# Mutating a minibinder against a Planctomycetota DUF559 protein

The target is a DUF559 domain-containing protein from a Planctomycetota bacterium.

Target sequence: MASGSPSRRDGEPVYSVEYRRKLRAAQTKAEGLVWAMVRNRRLGGFKFRRQFAIEKMIVDFVCLDQFLIVELDGGYHDMTIEKDIERDRILNEKGFRVFRVPNEQVLQDADAVARGILKMLNTTPSP

Starting binder sequence: QEEEEEEGNGPGMGLTMDKNNNYRLRMMRPPKSRRRAIDSFQDEAKYIEHLIPRTKSPKQLRFLRILLRTVKEADRAAQ

Modelled complex:
């Protein structure tokens, strides 16, 4: 069986079918865990929405009260850092803060992620 | 005591841009019925209306006002 490690072509990773399936399953599970934390005002009484559209982007989770976006990320070695920077710049221009969390961190310690989100919710943004 | 509201099945709203750079409400997970859609739009409008007087940032106010307008348009269209 393949290890599931990505291969590269033309500067972009090329993932095997097995590896892509594993990533989608991890993303789906991590999304479910975060939604369970925040739905029904469970986290600090704040109202979250999931899969919220902003222009051409769909953000994983948003709290409009605090203009906080929570984004789940596919891994620590993700080679889309430049795309994330541009995405975050556009969202920042509209007044949003972006808290990006690796899927693995959600899967390994969901309680720590919940505390991190709550800390962001209770923190006034810098001028 | 569980409310009958289905948080996991919320309308999945947002703002998108059409080809003319006009904002439109986008529904990712449409409500199961017109009555649920109307309730969702009205609840969302009330929530946004609550946020606007508490919001000081000009860019955040612009976003909320545009979102409120598109939600109210969707509410009227669903009536």
């Amino acid at each position: 069986m393949a290890s599931g490690s990505p291969s590269r072509r033309d500067g972009e990773p090329v993932y095997s079918v097995e590896y892509r399936r594993k990533l989608r399953a991890a993303q789906t599970k991590a999304e479910g865990l975060v939604w369970a934390m925040v739905r029904n005002r469970r986290l600090g009484g704040f109202k979250f929405r999931r899969q919220f559209a902003i222009e051409k982007m769909i953000v994983d989770f948003v709290c409009l009260d605090q203009f906080l976006i929570v984004e789940l990320d596919g891994g620590y070695h993700d080679m889309t850092i430049e795309k994330d920077i541009e995405r975050d710049r556009i969202l920042n221009e509209k007044g949003f803060r972006v808290f990006r969390v690796p899927n693995e961190q959600v899967l390994q310690d969901a309680d720590a992620v919940a505390r991190g989100i709550l800390k962001m919710l209770n923190t006034t943004p810098s001028p | 005591q569980e409310e009958e509201e289905e948080e996991g099945n919320g309308p999945g709203m947002g703002l998108t841009m059409d080809k003319n750079n006009n904002y439109r409400l986008r529904m990712m997970r449409p409500p199961k019925s017109r009555r649920r859609a109307i309730d969702s739009f009205q609840d969302e409008a009330k929530y946004i209306e609550h946020l606007i007087p508490r919001t000081k940032s000009p860019k955040q106010l612009r976003f909320l006002r545009i979102l409120l307008r598109t939600v109210k348009e969707a509410d009227r269209a669903a009536q």

All the structures and mutation effects below come from computational prediction, not from measurement.

## 1. Y47H/I66L

The way I read the prediction, Y47H/I66L is a non-event for binding. Binder Y47, on helix 1, rests against target K47. Histidine keeps that contact, and its ring nitrogens allow new hydrogen bonds to target R49 and D65. Binder position 66, on helix 2, has no lasting contact with the target as either residue. The contacts don't explain why the added bonds bring no net benefit, and the starting sequence stays.

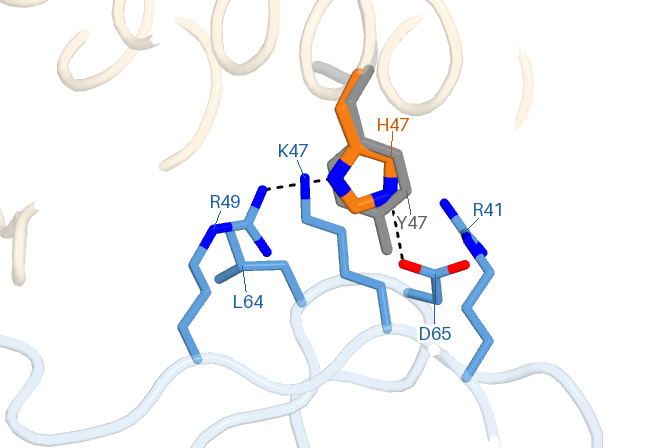
Y47H is shown with the old side chain in gray, the new one in orange, and target R41, K47, R49, L64 and D65 in blue. Dashes in these pictures mark polar contacts in a single prediction; the description keeps to bonds found in a majority of the models.

## 2. M17F/E44H

M17F/E44H is likely a setback. On strand 1, binder position 17 leans on target E55 before and after. The clearer change is on helix 1, where binder E44 forms a salt bridge with target R49. Histidine still touches and hydrogen-bonds to that arginine, but lacks the negative charge. I suspect this costs more than the new backbone bond from binder L15 to target I54 returns.

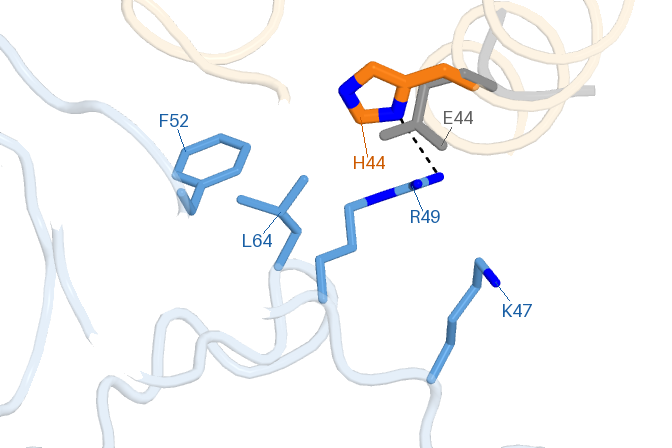
E44H is shown beside target K47, R49, F52 and L64.

## 3. N9Q/L15R/E44Y/F63W

According to the prediction, N9Q/L15R/E44Y/F63W binds far worse than the best design so far. The mutant cannot be placed reliably, so only the old contacts offer clues. Binder N9, in a loop, only grazes target R50, while binder L15 pairs its backbone with target A53 and E55. Binder F63, on helix 2, nestles among target F52, I54, F67 and F96. Tryptophan may be too bulky for that hydrophobic patch, and E44Y removes the charge that pairs with target R49, but I can't apportion the blame.

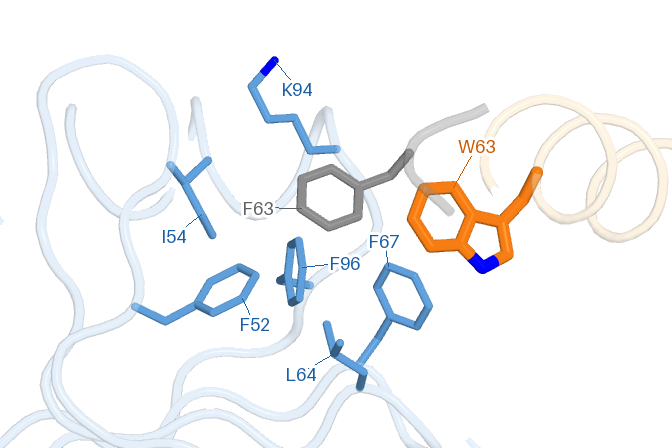
F63W is overlaid on the earlier design's pose, near target F52, I54, F67 and F96.

## 4. M28L/Q60F

I read M28L/Q60F as a large predicted loss for binding, again without a trustworthy bound structure. In the starting design, binder M28 reaches from a loop to target I58. Binder Q60, on helix 2, lies against target F67 and G95 and hydrogen-bonds to the latter's backbone. A phenylalanine side chain cannot make that bond and needs more room, which is a plausible cause.

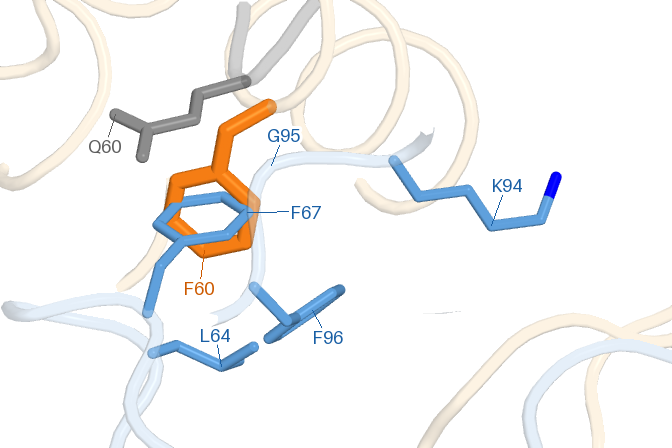
Q60F is overlaid on the earlier design's pose, near target F67, K94, G95 and F96.

## 5. E44Q/Y47L

E44Q/Y47L is likely a major setback. Binder Q44 holds target R49 with a neutral hydrogen bond in place of the salt bridge, and binder L47 touches target K47 as the tyrosine does. The contacts change little for so large a drop. The lost charge may be responsible, or the loss of a flat ring against the lysine, or both.

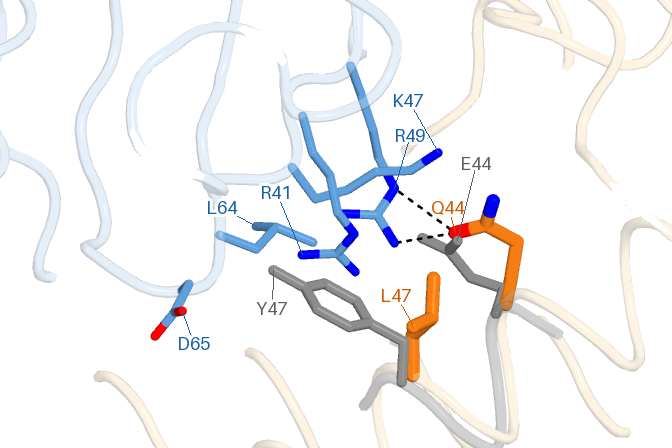
Y47L and E44Q are shown with target R41, K47, R49, L64 and D65.

## 6. G8K/M28L/Y47H/L67Y

The G8K/M28L/Y47H/L67Y mutant is predicted to bind better than the best design so far, and all four mutations carry forward. On helix 2, binder L67 hardly reaches target F52 and L64, whereas the larger tyrosine settles against both. Binder H47 again adds hydrogen bonds to target R49 and D65.

In the loops, G8K exchanges a backbone hydrogen bond to target R50 for a faint touch on target N40. M28L shifts that residue from target I58 to Q51, and binder R26 takes over the I58 contact. Since Y47H brings no net gain in mutant 1, better hydrophobic coverage by binder Y67 is an attractive explanation, though nothing isolates it.

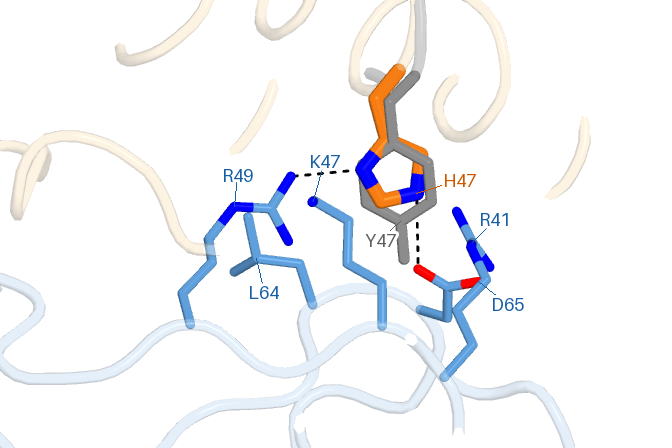
Y47H is shown among target R41, K47, R49, L64 and D65.

## 7. E44R/L51Y

As I see it, E44R/L51Y is a heavy loss for predicted binding, and no dependable binding mode emerges. E44R puts a positive charge where the binder had a salt bridge to target R49. Further along helix 1, binder L51 fits against target L64 and D65, where tyrosine could be cramped. Repulsion and crowding are both reasonable guesses.

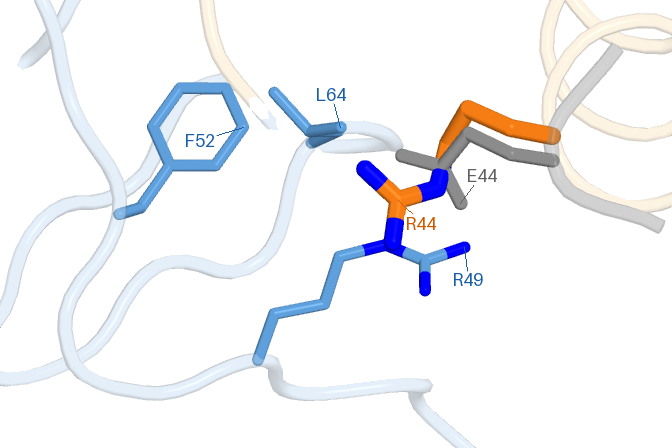
E44R is shown with target R49, F52 and L64.

## 8. E5K/E44R

E5K/E44R is likely a severe setback. Binder E5, in a loop, only brushes target R39, and the lysine finds no steady partner. Binder R44 stays against target R49, so two positive charges now sit where opposite ones were paired. Elsewhere, binder L28 gains target I58 and binder F63 loses target I54. With position 5 so peripheral, the reversal at 44 is my main suspect.

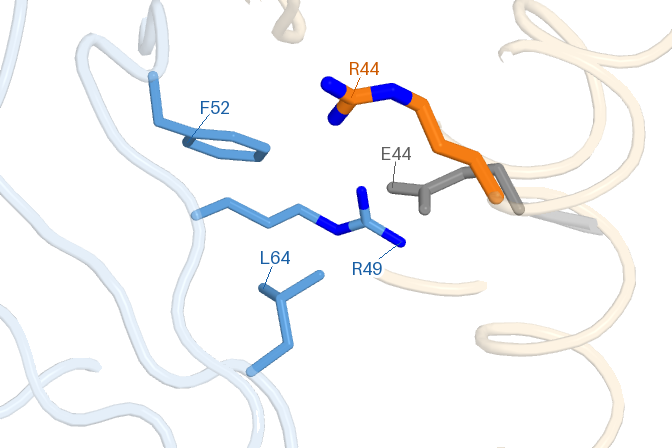
E44R is drawn next to target R49, F52 and L64.

## 9. Q60D/F63Y

The prediction has Q60D/F63Y binding far worse than the best design so far, with too uncertain a placement to read new contacts. Both mutations sit where helix 2 meets the target's hydrophobic patch. Aspartate is shorter than glutamine, is charged, and cannot donate a hydrogen bond to the backbone of target G95. Tyrosine brings a hydroxyl toward target F52, I54, F67 and F96. Either polar group could be costly to bury.

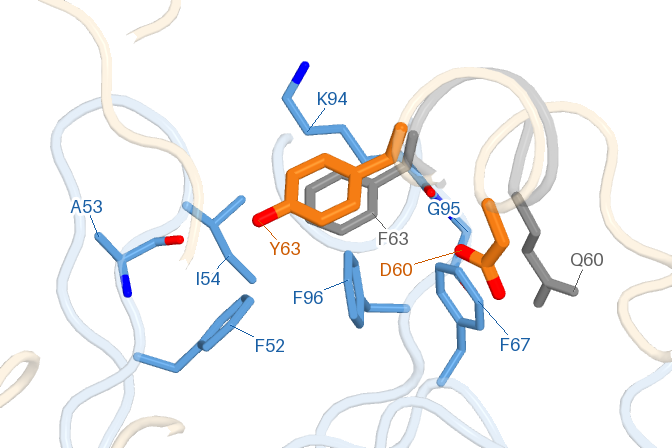
F63Y and Q60D are overlaid on the earlier design's pose, near target F52, I54, F67, G95 and F96.

## 10. E5Y/Q60T

My reading is that E5Y/Q60T is a large loss for modelled binding. E5Y gives up only a glancing contact with target R39. Binder T60 still meets target F67, but loses both the packing and the hydrogen bond at target G95. Binder K59 also leaves target G95, and binder F63 leaves target F67. New hydrogen bonds from binder Y23 and R26 to target E55 and Q51 don't make up for it. Glutamine's reach may help seat this whole stretch of helix.

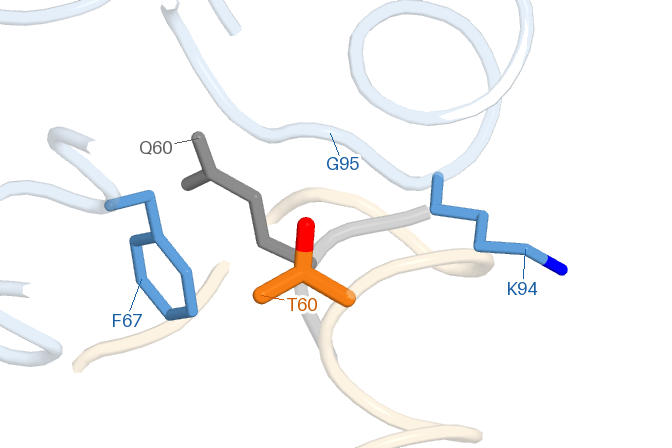
Q60T is shown with target F67, K94 and G95.

## 11. E5W/K8Y/G14N/F63K

E5W/K8Y/G14N/F63K is likely a big step backward, and it yields no credible complex. Binder E5 and K8 in the loop and G14 on strand 1 have only marginal contacts beforehand. F63K, however, replaces a ring surrounded by target F52, I54, F67 and F96 with a charged side chain that prefers water. That is probably the most damaging of these changes.

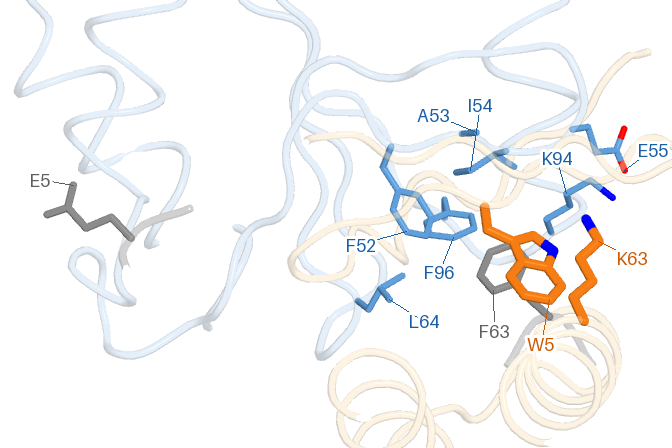
F63K and E5W are overlaid on the earlier design's pose, with target residues including F52, I54, E55 and F96.

## 12. N9D/R26M/E44D/F63Y

According to the prediction, N9D/R26M/E44D/F63Y binds much more weakly than the best design so far. Binder position 9 stays on target W35. On strand 2, R26M keeps target A53 but cedes target I58 to binder L28. Binder D44 retains the salt bridge to target R49 without glutamate's packing, and binder Y63 keeps target F67 and F96 while losing F52 and I54. Even conservative swaps at 44 and 63 may loosen the fit.

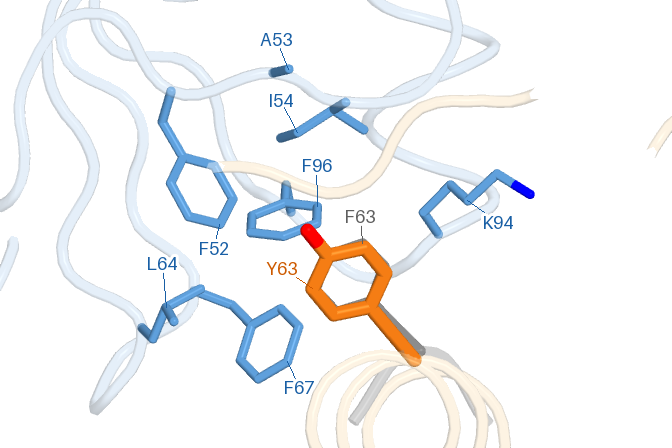
F63Y is shown with target residues including F52, I54, F67 and F96.

## 13. T16I/T70A

The way I see it, T16I/T70A is a predicted gain for binding, and both mutations join the best design so far. On strand 1, binder T16 hydrogen-bonds to the backbone of target E55, while isoleucine only skims target A53 and E55. Binder position 70, on helix 2, has no steady contact either way.

The direct contacts don't explain the gain. Elsewhere, binder K8 adds a backbone hydrogen bond to target W35, binder Y23 packs against and bonds to target E55, and binder F63 loses target I54. Isoleucine suits strands and alanine suits helices, so the benefit may come through the binder's own fold.

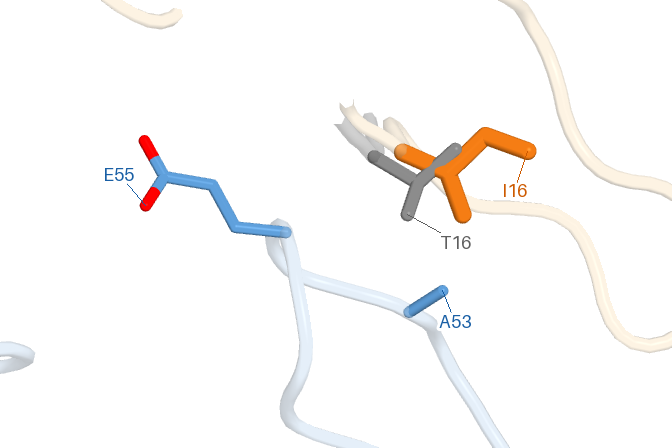
T16I is shown beside target A53 and E55.

## 14. K8L/R26L/H47D/Q60V

K8L/R26L/H47D/Q60V is likely a setback. Binder D47 replaces histidine's packing and hydrogen bonds with salt bridges to target R41, K47 and R49, a good charge match on paper. But K8L, R26L and Q60V lose their hydrogen bonds to target W35, Q51 and G95, respectively. Binder F63 and L64 also slip off target F67, although binder T55 picks it up. These losses may outweigh the salt bridges, or aspartate may sit uneasily near target D65.

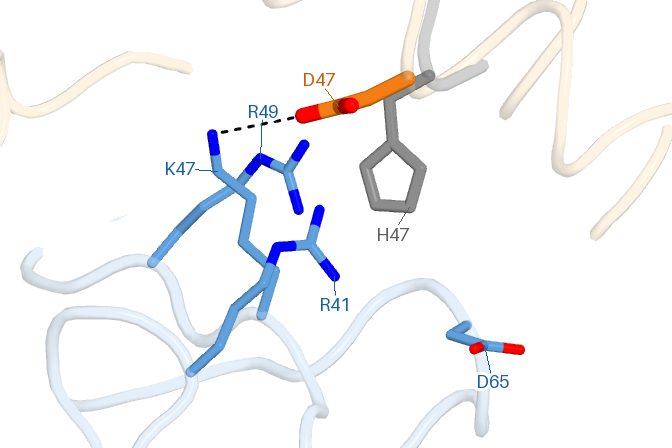
H47D is shown with target R41, K47, R49 and D65.

## 15. N9Y/H47E/K59Y/L64V

N9Y/H47E/K59Y/L64V is computed to bind worse than the best design so far. Binder E47 stays on target K47 and forms a salt bridge with target R41, but loses the hydrogen bonds to target R49 and D65. On helix 2, K59Y keeps target K94 and drops G95, while L64V keeps target F67. Binder position 9 remains marginal. Again an acid at 47 gains a salt bridge without an overall benefit, though the other mutations cloud the comparison.

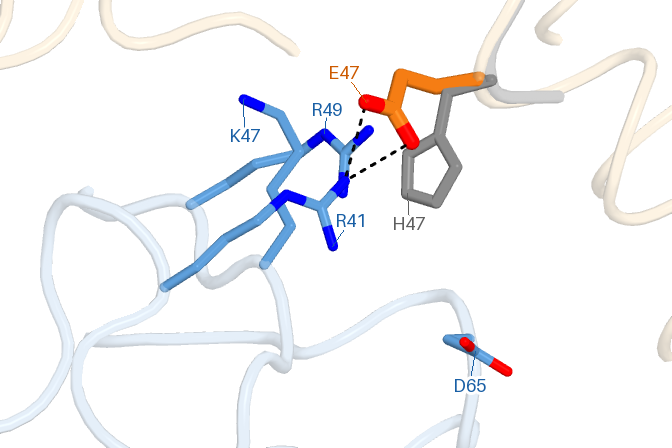
H47E is drawn among target R41, K47, R49 and D65.

## 16. M13V/H47N

I take M13V/H47N to be a large loss for expected binding. On strand 1, binder position 13 keeps its backbone pairing with target A53. Binder N47 hydrogen-bonds to target R41 but gives up histidine's contacts with target K47, R49 and D65. Binder R26 and R29 also lose their bonds to target Q51. Polarity alone seems a poor substitute for the histidine ring.

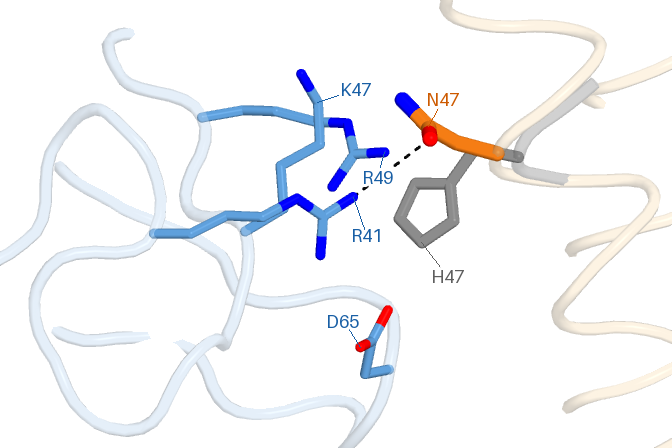
H47N is shown near target R41, K47, R49 and D65.

## 17. H47R/F63I

H47R/F63I is likely a serious setback. Binder R47 loses histidine's hydrogen bonds and brings a positive charge close to target K47 and R49. Binder I63 touches only target F96, where phenylalanine also reaches target F52 and F67. Strand 1 loses backbone bonds to target A53 and E55 as well. Repulsion and an underfilled patch probably both contribute.

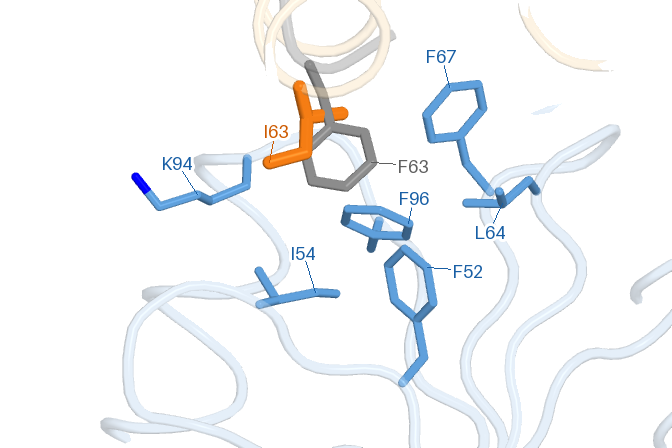
F63I is shown with target residues including F52, I54, F67 and F96.

## What this target wants from a binder

The best design overall carries G8K/T16I/M28L/Y47H/L67Y/T70A and is predicted to bind far better than the start, with a confidently modelled interface.

Final binder sequence: QEEEEEEKNGPGMGLIMDKNNNYRLRMLRPPKSRRRAIDSFQDEAKHIEHLIPRTKSPKQLRFLRIYLRAVKEADRAAQ

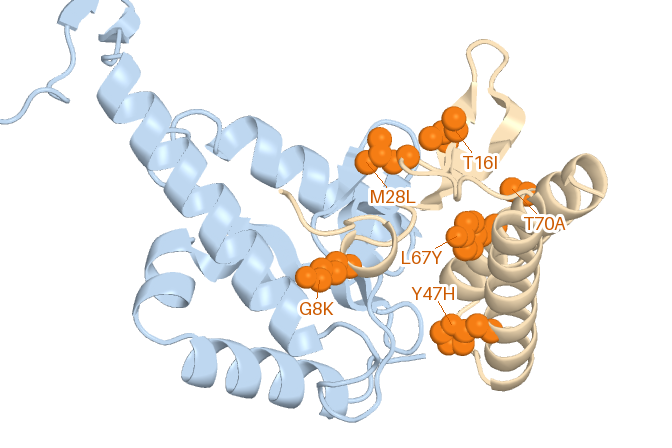
The final complex has the target in pale blue and the binder in pale orange, with side chains that differ from the start as orange spheres.

Every mutant combines mutations, so preferences at single positions are inferences. On helix 2, the predictions favor binder F63 against target F52, F67 and F96, and binder Q60 reaching the backbone of target G95. Binder K59, L64 and Y67 extend that surface. Every mutant that replaces binder F63 or Q60 fares worse, so avoid changing their size or polarity.

On helix 1, the predictions favor glutamate at 44, which has both the charge and the length to engage target R49. Position 47 does best with a ring, and histidine there also bonds to target R49 and D65, while binder L51 covers target L64. Arginine at 44 or 47 is disfavored beside these basic target residues, and acids at 47 show no net benefit.

Finally, the favored design pairs the backbone of binder M13 and L15 with target A53 and E55, supported by hydrogen bonds from binder Y23, R26 and R29. The predictions favor preserving that pairing, with a strand-friendly residue such as isoleucine beside it at binder position 16.